# Fitting a nanobody to a PqqD family protein

The nanobody in this study covered two adjoining surfaces of a PqqD family protein from Pseudomonadota: a set of strands with exposed backbone, and a largely hydrophobic patch among the helices. All structures and binding outcomes described here were computed predictions, not laboratory measurements.

Target sequence: MEQLFRRSGDIFAAPLDESVLLLNAETGRYHGLNGVAARIWEMLEQPVGEAELVSGLVAEFDVTPEECRREVSAFLTHLRDRGLLSAE

Starting nanobody: QVQLQESGGGLVQAGGSLRLSCAASGNSISNSIAGWYRQAPGKERELVAGIYSRDRIEYADSVKGRFTISRDNAKNTVYLQMNSLKPEDTAVYYCAVLFPAPRPLAVSDQYWGQGTQVTVSS

Predicted complex (target, then binder):
């Protein structure tokens, strides 16, 4: 059974040139995401598994599945550590 | 390790001027998004001025025409020139810098200075 991930409802996002600027309303902190990271943020609007994130990125961004899986896993951990993911 | 150090605050009479400096160390402010924020007692921290690129600068309505944000990449420093100061400008002023993400799948975090007090007397 695969864990599902979703962005927290307390995060406000605004486009900024080539990036997305995130405000965590709970912490008052701003964060930045660039192209690929912003795409994953979009996909996290609804609950989604890591495998589906990897599959979507491999299809779109010409990367190997193994490298993509490693990077996505690390990125999700970084989002969680900053309170940007829902607790469920 | 990134550090931001604000300076240039102080006590000034209404109508006066101050220039705040935010010296960054540990990373280059080139291609960064920099801003000045302020927080008056009992109020929430608010954006005063933001510099997003050489040509994209935004100001809060309350400071337009009086404050100017700039940066000097050679000195790795962000500035806020504050003219025609009013008592309502009294606050602790904070520099914040959001550096470019180091990798394609990375989260960039804002770094903050410790703040510098600006007090405008009538």
């Amino acid at each position: 059974m695969e864990q599902l991930f979703r962005r927290s409802g307390d995060i406000f996002a605004a486009p900024l040139d080539e990036s997305v600027l995130l405000l965590n309303a709970e912490t008052g902190r701003y964060h930045g995401l660039n192209g690929v990271a912003a795409r994953i943020w979009e996909m996290l609007e609804q609950p989604v598994g890591e495998a589906e994130l990897v599959s979507g990125l491999v299809a779109e961004f010409d990367v190997t599945p193994e490298e993509c899986r490693r990077e996505v896993s690390a990125f999700l951990t970084h989002l969680r550590d900053r309170g940007l993911l829902s607790a469920e | 390790q990134v550090q931001l150090q604000e300076s240039g605050g102080g006590l000034v009479q209404a109508g006066g001027s101050l220039r705040l400096s935010c010296a960054a160390s540990g990373n280059s402010i080139s291609n960064s998004i920099a801003g000045w924020y302020r927080q008056a007692p009992g109020k929430e921290r608010e954006l005063v001025a933001g510099i997003y690129s050489r040509d994209r600068i935004e100001y809060a309505d309350s400071v337009k025409g009086r404050f100017t944000i700039s940066r000097d990449n050679a000195k790795n420093t962000v500035y806020l020139q504050m003219n025609s100061l009013k008592p309502e400008d009294t606050a602790v002023y904070y520099c914040a810098v959001l550096f470019p993400a180091p990798r394609p799948l990375a989260v960039s975090d804002q770094y903050w200075g410790q703040g510098t007090q600006v007090t405008v007397s009538s």

Numbering is sequential along each chain, with no antibody scheme. In the starting model, the binder's CDR3 loop set Leu105 and Val107 against the helices and paired its backbone with target Tyr30 and Gly32, while CDR1 and CDR2 touched target Leu16. Each variant was built on the best design so far, called the template.

## 1. Gln110Met

The CDR3 change Gln110Met was expected to enhance affinity, and the variant became the template. Methionine gave up one hydrogen bond to the backbone of target Tyr30 but kept the backbone pairing and packing there, suggesting that a flexible nonpolar chain suited this aromatic neighbour. Elsewhere, binder Tyr52 and Ser53 gained contacts with target Asp17, while binder Leu98 and Asp109 lost some packing.

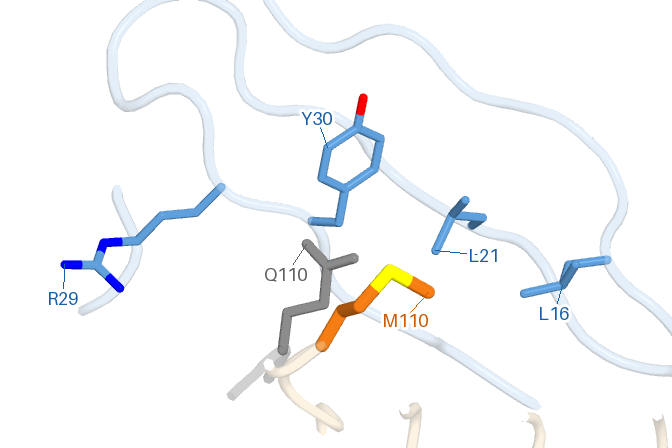
Gln110Met, with the old side chain in gray, the new in orange, and target Leu16, Leu21, Arg29 and Tyr30 in blue. Dashes in these pictures mark polar contacts in a single prediction; the discussion ignores those that don't recur across predictions.

## 2. Val107Ile and Asp109Ala

Together, Val107Ile and Asp109Ala scored far below the template. Valine had nestled against target Leu33, Phe75 and Leu79, while aspartate had hydrogen-bonded to target His31 and formed a salt bridge with Arg82. The variant could not be placed reliably, and either change might have been responsible.

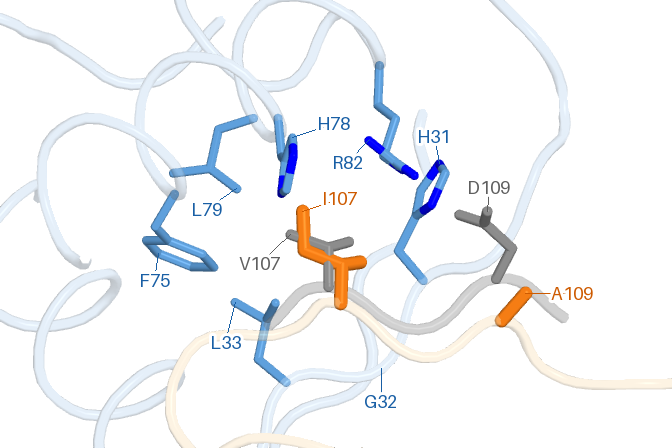
Val107Ile and Asp109Ala beside target His31, Leu33, Phe75, Leu79 and Arg82.

## 3. Ala101Gly and Met110Gln

Combining Ala101Gly with the reversion Met110Gln was expected to reduce affinity sharply. Glycine lost alanine's marginal contact with target Asn34. Glutamine still touched target Tyr30, but without backbone pairing, and binder Ser53 lost its hydrogen bonds to target Asp17. This agreed with the first variant, although glycine may also have loosened CDR3.

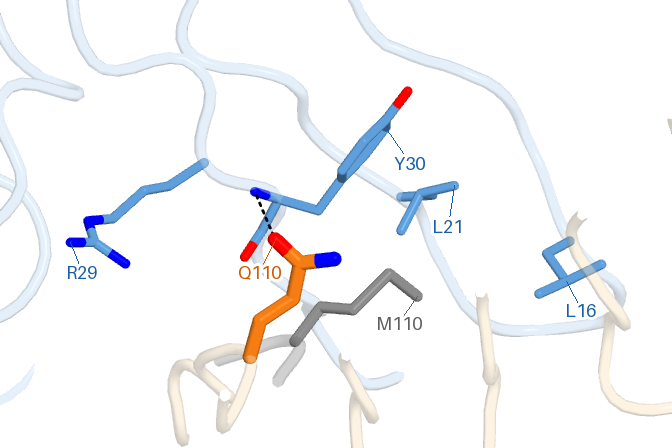
Met110Gln near target Leu16, Leu21 and Tyr30.

## 4. Val107Asp and Ser108Gln

The variant carrying Val107Asp and Ser108Gln greatly underperformed the template in silico. No dependable binding geometry emerged. Serine had paired with the backbone of target Gly32, and valine had occupied the hydrophobic patch. Burying a carboxylate there would plausibly be costly, but that change was not tested alone.

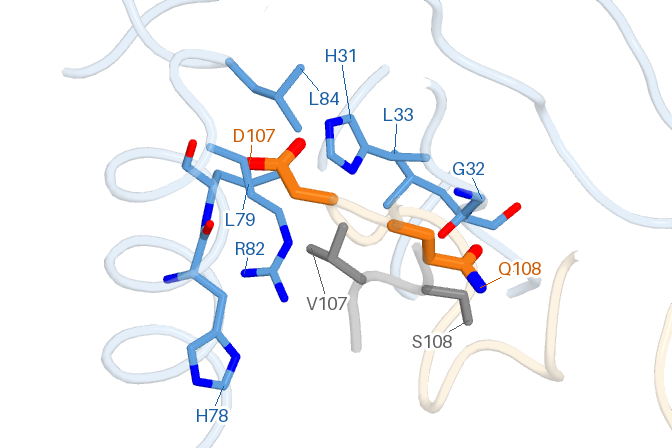
Val107Asp and Ser108Gln, laid onto the template's pose, near target Gly32, Leu33, Leu79 and Arg82.

## 5. Leu98Phe and Met110Phe

With Leu98Phe and Met110Phe in CDR3, the design scored far below the template. Binder Phe98 touched target Gly32 as leucine had, and binder Phe110 extended its packing beyond target Tyr30 to Leu16, Leu21 and His31. Only the packing of binder Ser108 against target Gly32 disappeared, so the contacts did not readily explain the drop.

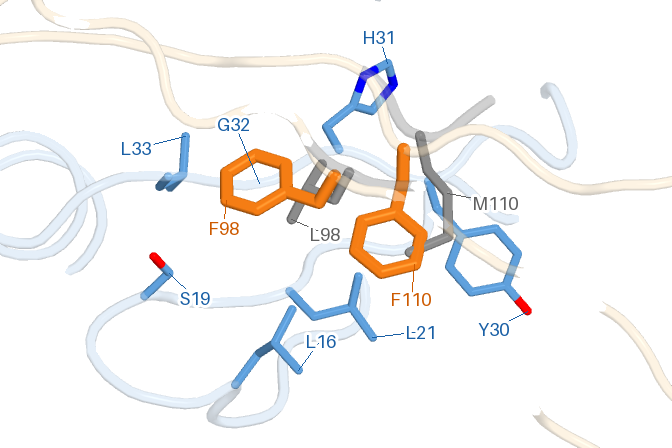
Leu98Phe and Met110Phe with target Leu16, Leu21, Tyr30, His31 and Gly32.

## 6. Arg56His

In CDR2, Arg56His was expected to reduce affinity. A salt bridge to target Asp17 gave way to a hydrogen bond and packing, as befits a shorter, mostly neutral side chain. Binder Ile33, Tyr52 and Ser53 also lost contacts with target Leu16 or Asp17, so the cost may have come from a generally looser fit there.

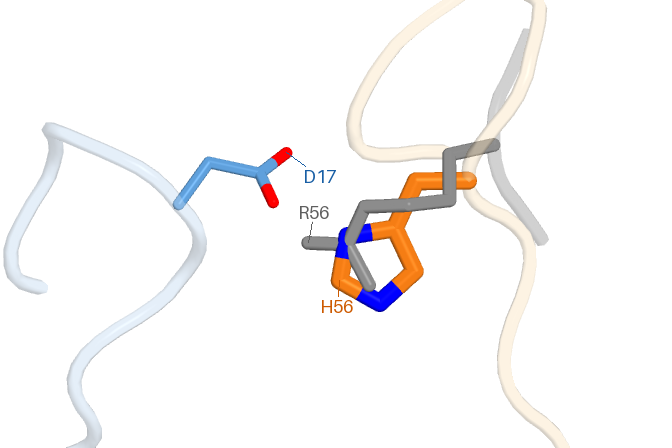
Arg56His and target Asp17, with the old binder laid onto the new pose.

## 7. Leu98Glu

Leu98Glu underperformed in silico by a wide margin. Leucine had rested against target Gly32, whereas the glutamate variant had no trustworthy placement. A charged group probably paid for shedding water here without finding a compensating partner.

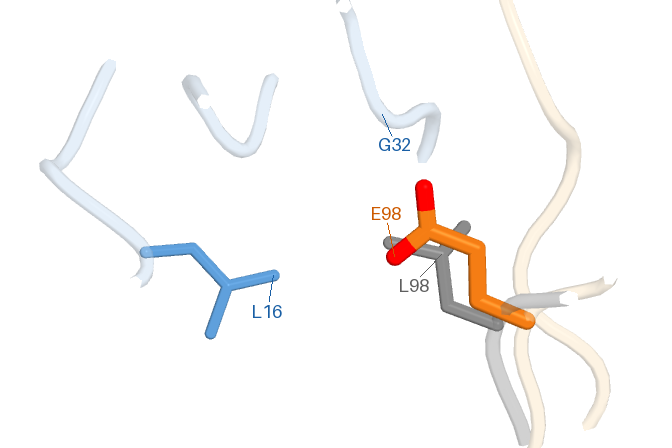
Leu98Glu near target Leu16 and Gly32.

## 8. Tyr52Thr and Ala106Phe

The pair Tyr52Thr and Ala106Phe outperformed the template in silico, and both changes were carried forward. In CDR2, threonine preserved the packing against target Leu16 and Asp17 and added a hydrogen bond to the latter, a natural partner for a hydroxyl. In CDR3, phenylalanine only grazed the target, like alanine before it, and binder Arg103 lost its salt bridge to target Glu71. The new hydrogen bond may have helped, but neither change was isolated.

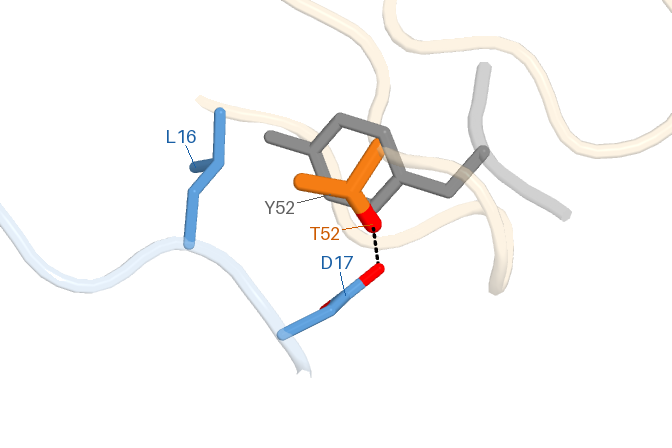
Tyr52Thr beside target Leu16 and Asp17.

## 9. Ser108Asn

Ser108Asn scored below the new template. Asparagine retained both backbone pairing and packing with target Gly32, leaving no local explanation. The loss of the hydrogen bond between binder Thr52 and target Asp17 suggested an indirect effect.

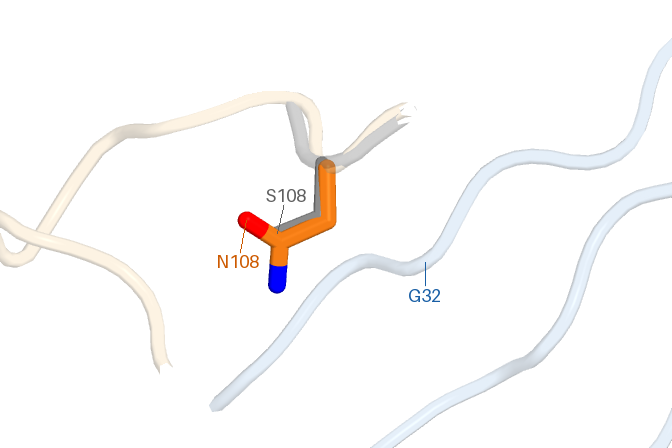
Ser108Asn next to target Gly32.

## 10. Asp109Gln

On its own, Asp109Gln was expected to reduce affinity greatly. Aspartate had engaged target His31 and Arg82, and without it the binder's position became uncertain. A neutral amide can form hydrogen bonds but no salt bridge, so the missing charge probably contributed.

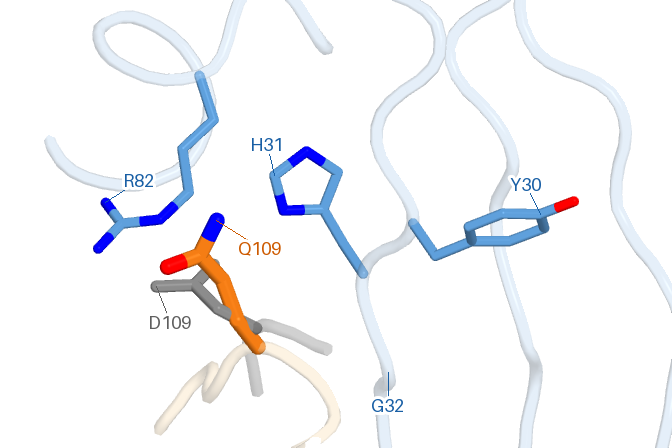
Asp109Gln with target His31 and Arg82.

## 11. Thr52Leu and Ser53Arg

The CDR2 changes Thr52Leu and Ser53Arg jointly underperformed in silico. Leucine lost threonine's packing against target Leu16 and, lacking a hydroxyl, its hydrogen bond to target Asp17. Arginine bonded to that aspartate through backbone and also reached target Ser19. These contacts, and new ones from CDR3 to target Leu21 and Asn34, apparently did not compensate.

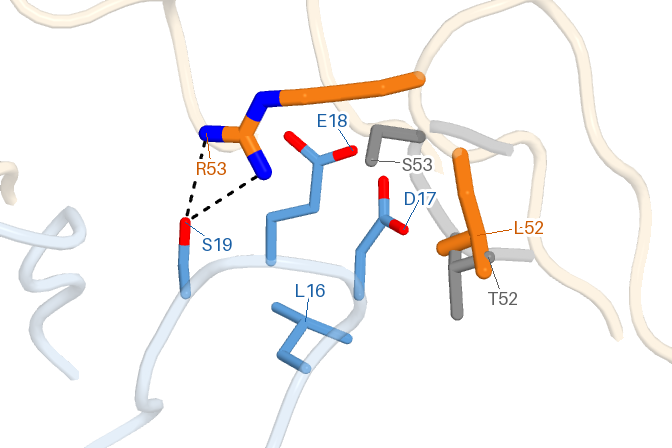
Thr52Leu and Ser53Arg along target Leu16, Asp17, Glu18 and Ser19.

## 12. Arg56Met and Pro100Phe

The variant with Arg56Met and Pro100Phe scored above the template and replaced it. Arginine had by now only brushed target Asp17, whereas methionine lay against both Asp17 and Leu16. In CDR3, proline had made no lasting contact, but phenylalanine covered target Gly32, Leu33 and Asn34. Either side chain, or both, may have helped by burying more surface.

The surroundings also shifted. Binder Arg54 gained a salt bridge to target Asp17, and binder Glu58 and Arg103 reached target Leu16 and Asn34, respectively. Binder Thr52 released target Asp17, and binder Val107 no longer packed against target His31.

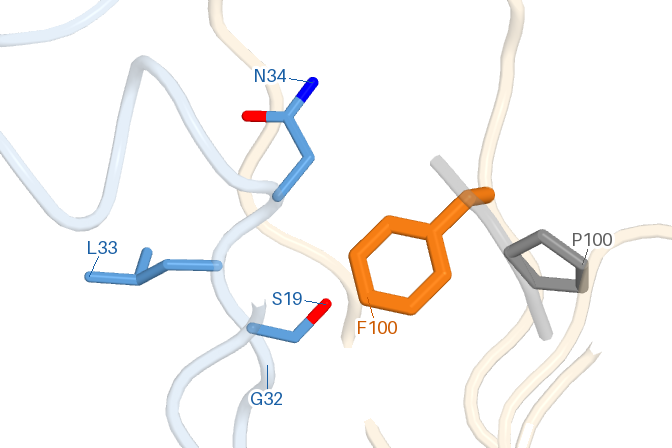
Pro100Phe near target Gly32, Leu33 and Asn34.

## 13. Phe100Ser and Asp109Glu

Introducing Phe100Ser with Asp109Glu was expected to reduce affinity substantially. Serine kept none of the ring's packing. Glutamate preserved the hydrogen bond to target His31 and the salt bridge to Arg82, though not the packing against that arginine. CDR2 also lost contacts with target Leu16 and Asp17. Conserving the charge was thus insufficient in this pair, but glutamate's own effect remained unknown.

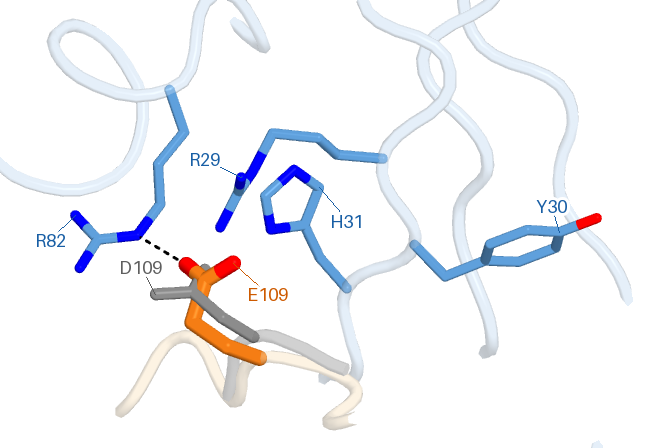
Asp109Glu beside target Tyr30, His31 and Arg82.

## 14. Leu98Asp

Leu98Asp scored far below the template. Leucine had been lying against target His31 and Gly32, and its replacement left no credible model of the complex. As with glutamate, the likely cause was a carboxylate in a site suited to hydrocarbon.

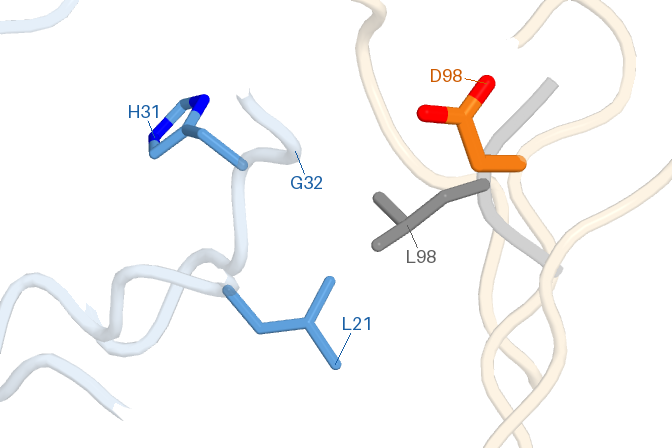
Leu98Asp with target Leu21, His31 and Gly32.

## 15. Phe106Leu

The Phe106Leu variant underperformed the template in silico. Both residues made the same backbone hydrogen bonds to target Asn34, so the contacts did not account for the difference. The ring may instead have supported the shape of CDR3.

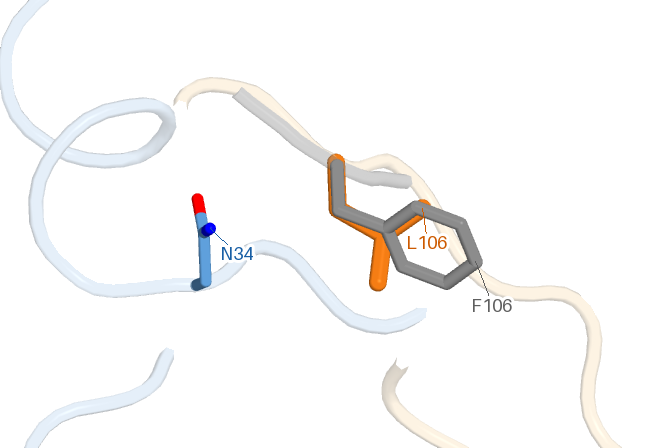
Phe106Leu next to target Asn34.

## 16. Leu98Val

Leu98Val was expected to reduce affinity. Valine only skimmed target Leu21 and Gly32, where leucine had packed against His31 and Gly32. Other CDR3 contacts were gained and lost, the losses including the backbone pairing of binder Phe106 with target Asn34. Valine was less damaging than the acidic residues but seemed too short to fill the site.

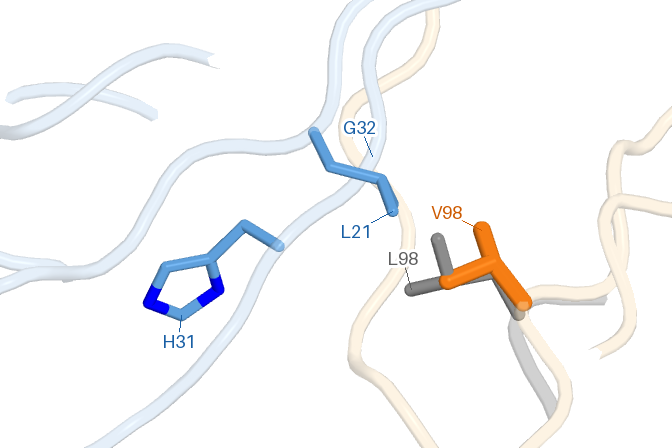
Leu98Val near target Leu21, His31 and Gly32.

## 17. Phe106Met and Asp109Gly

Phe106Met combined with Asp109Gly scored far below the template. The complex was too uncertain to show whether methionine kept the backbone bonds to target Asn34. Glycine removed the carboxylate that had engaged target His31 and Arg82, a plausible cause given Asp109Gln, although methionine may have contributed.

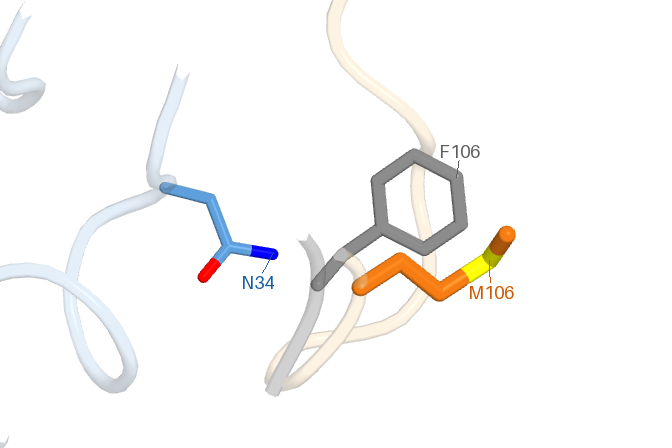
Phe106Met beside target Asn34.

## What the target asks of a binder

The best design was variant 12, which scored far above the starting nanobody. It carried Tyr52Thr, Arg56Met, Pro100Phe, Ala106Phe and Gln110Met.

Final nanobody: QVQLQESGGGLVQAGGSLRLSCAASGNSISNSIAGWYRQAPGKERELVAGITSRDMIEYADSVKGRFTISRDNAKNTVYLQMNSLKPEDTAVYYCAVLFFAPRPLFVSDMYWGQGTQVTVSS

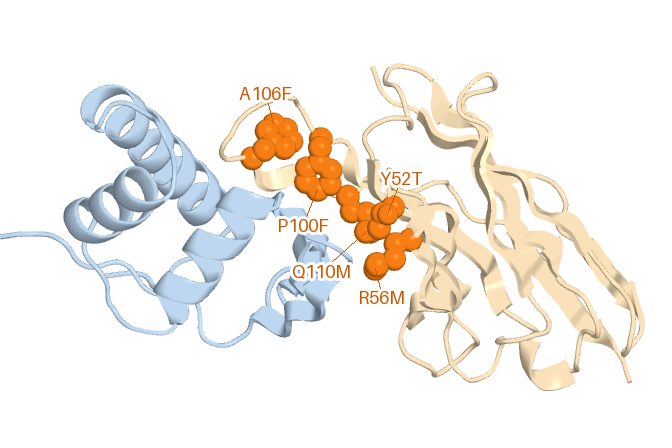
The final complex, with the target in pale blue, the binder in pale orange and side chains that differ from the start as orange spheres.

The predictions favored an interface carried by CDR3. Hydrophobic binder Leu105 and Val107 covered the helical patch around target Phe75, although neither was varied alone. The backbone at binder positions 106, 108 and 110 paired with target Asn34, Gly32 and Tyr30, and the preferred side chains there were phenylalanine, serine and methionine. Binder position 98 did best with leucine, and position 109 with aspartate facing target His31 and Arg82.

Paired changes also supported an aromatic ring at binder position 100, and threonine at 52 and methionine at 56 against target Leu16. Nearby, binder Arg54 complemented the acidic target loop of Asp17 and Glu18.

The predictions argued against acidic or shorter residues at binder position 98, a neutral residue at 109 and, less directly, a negative charge at 107 or aromatic rings at both 98 and 110. Extra contacts alone did not guarantee higher predicted affinity.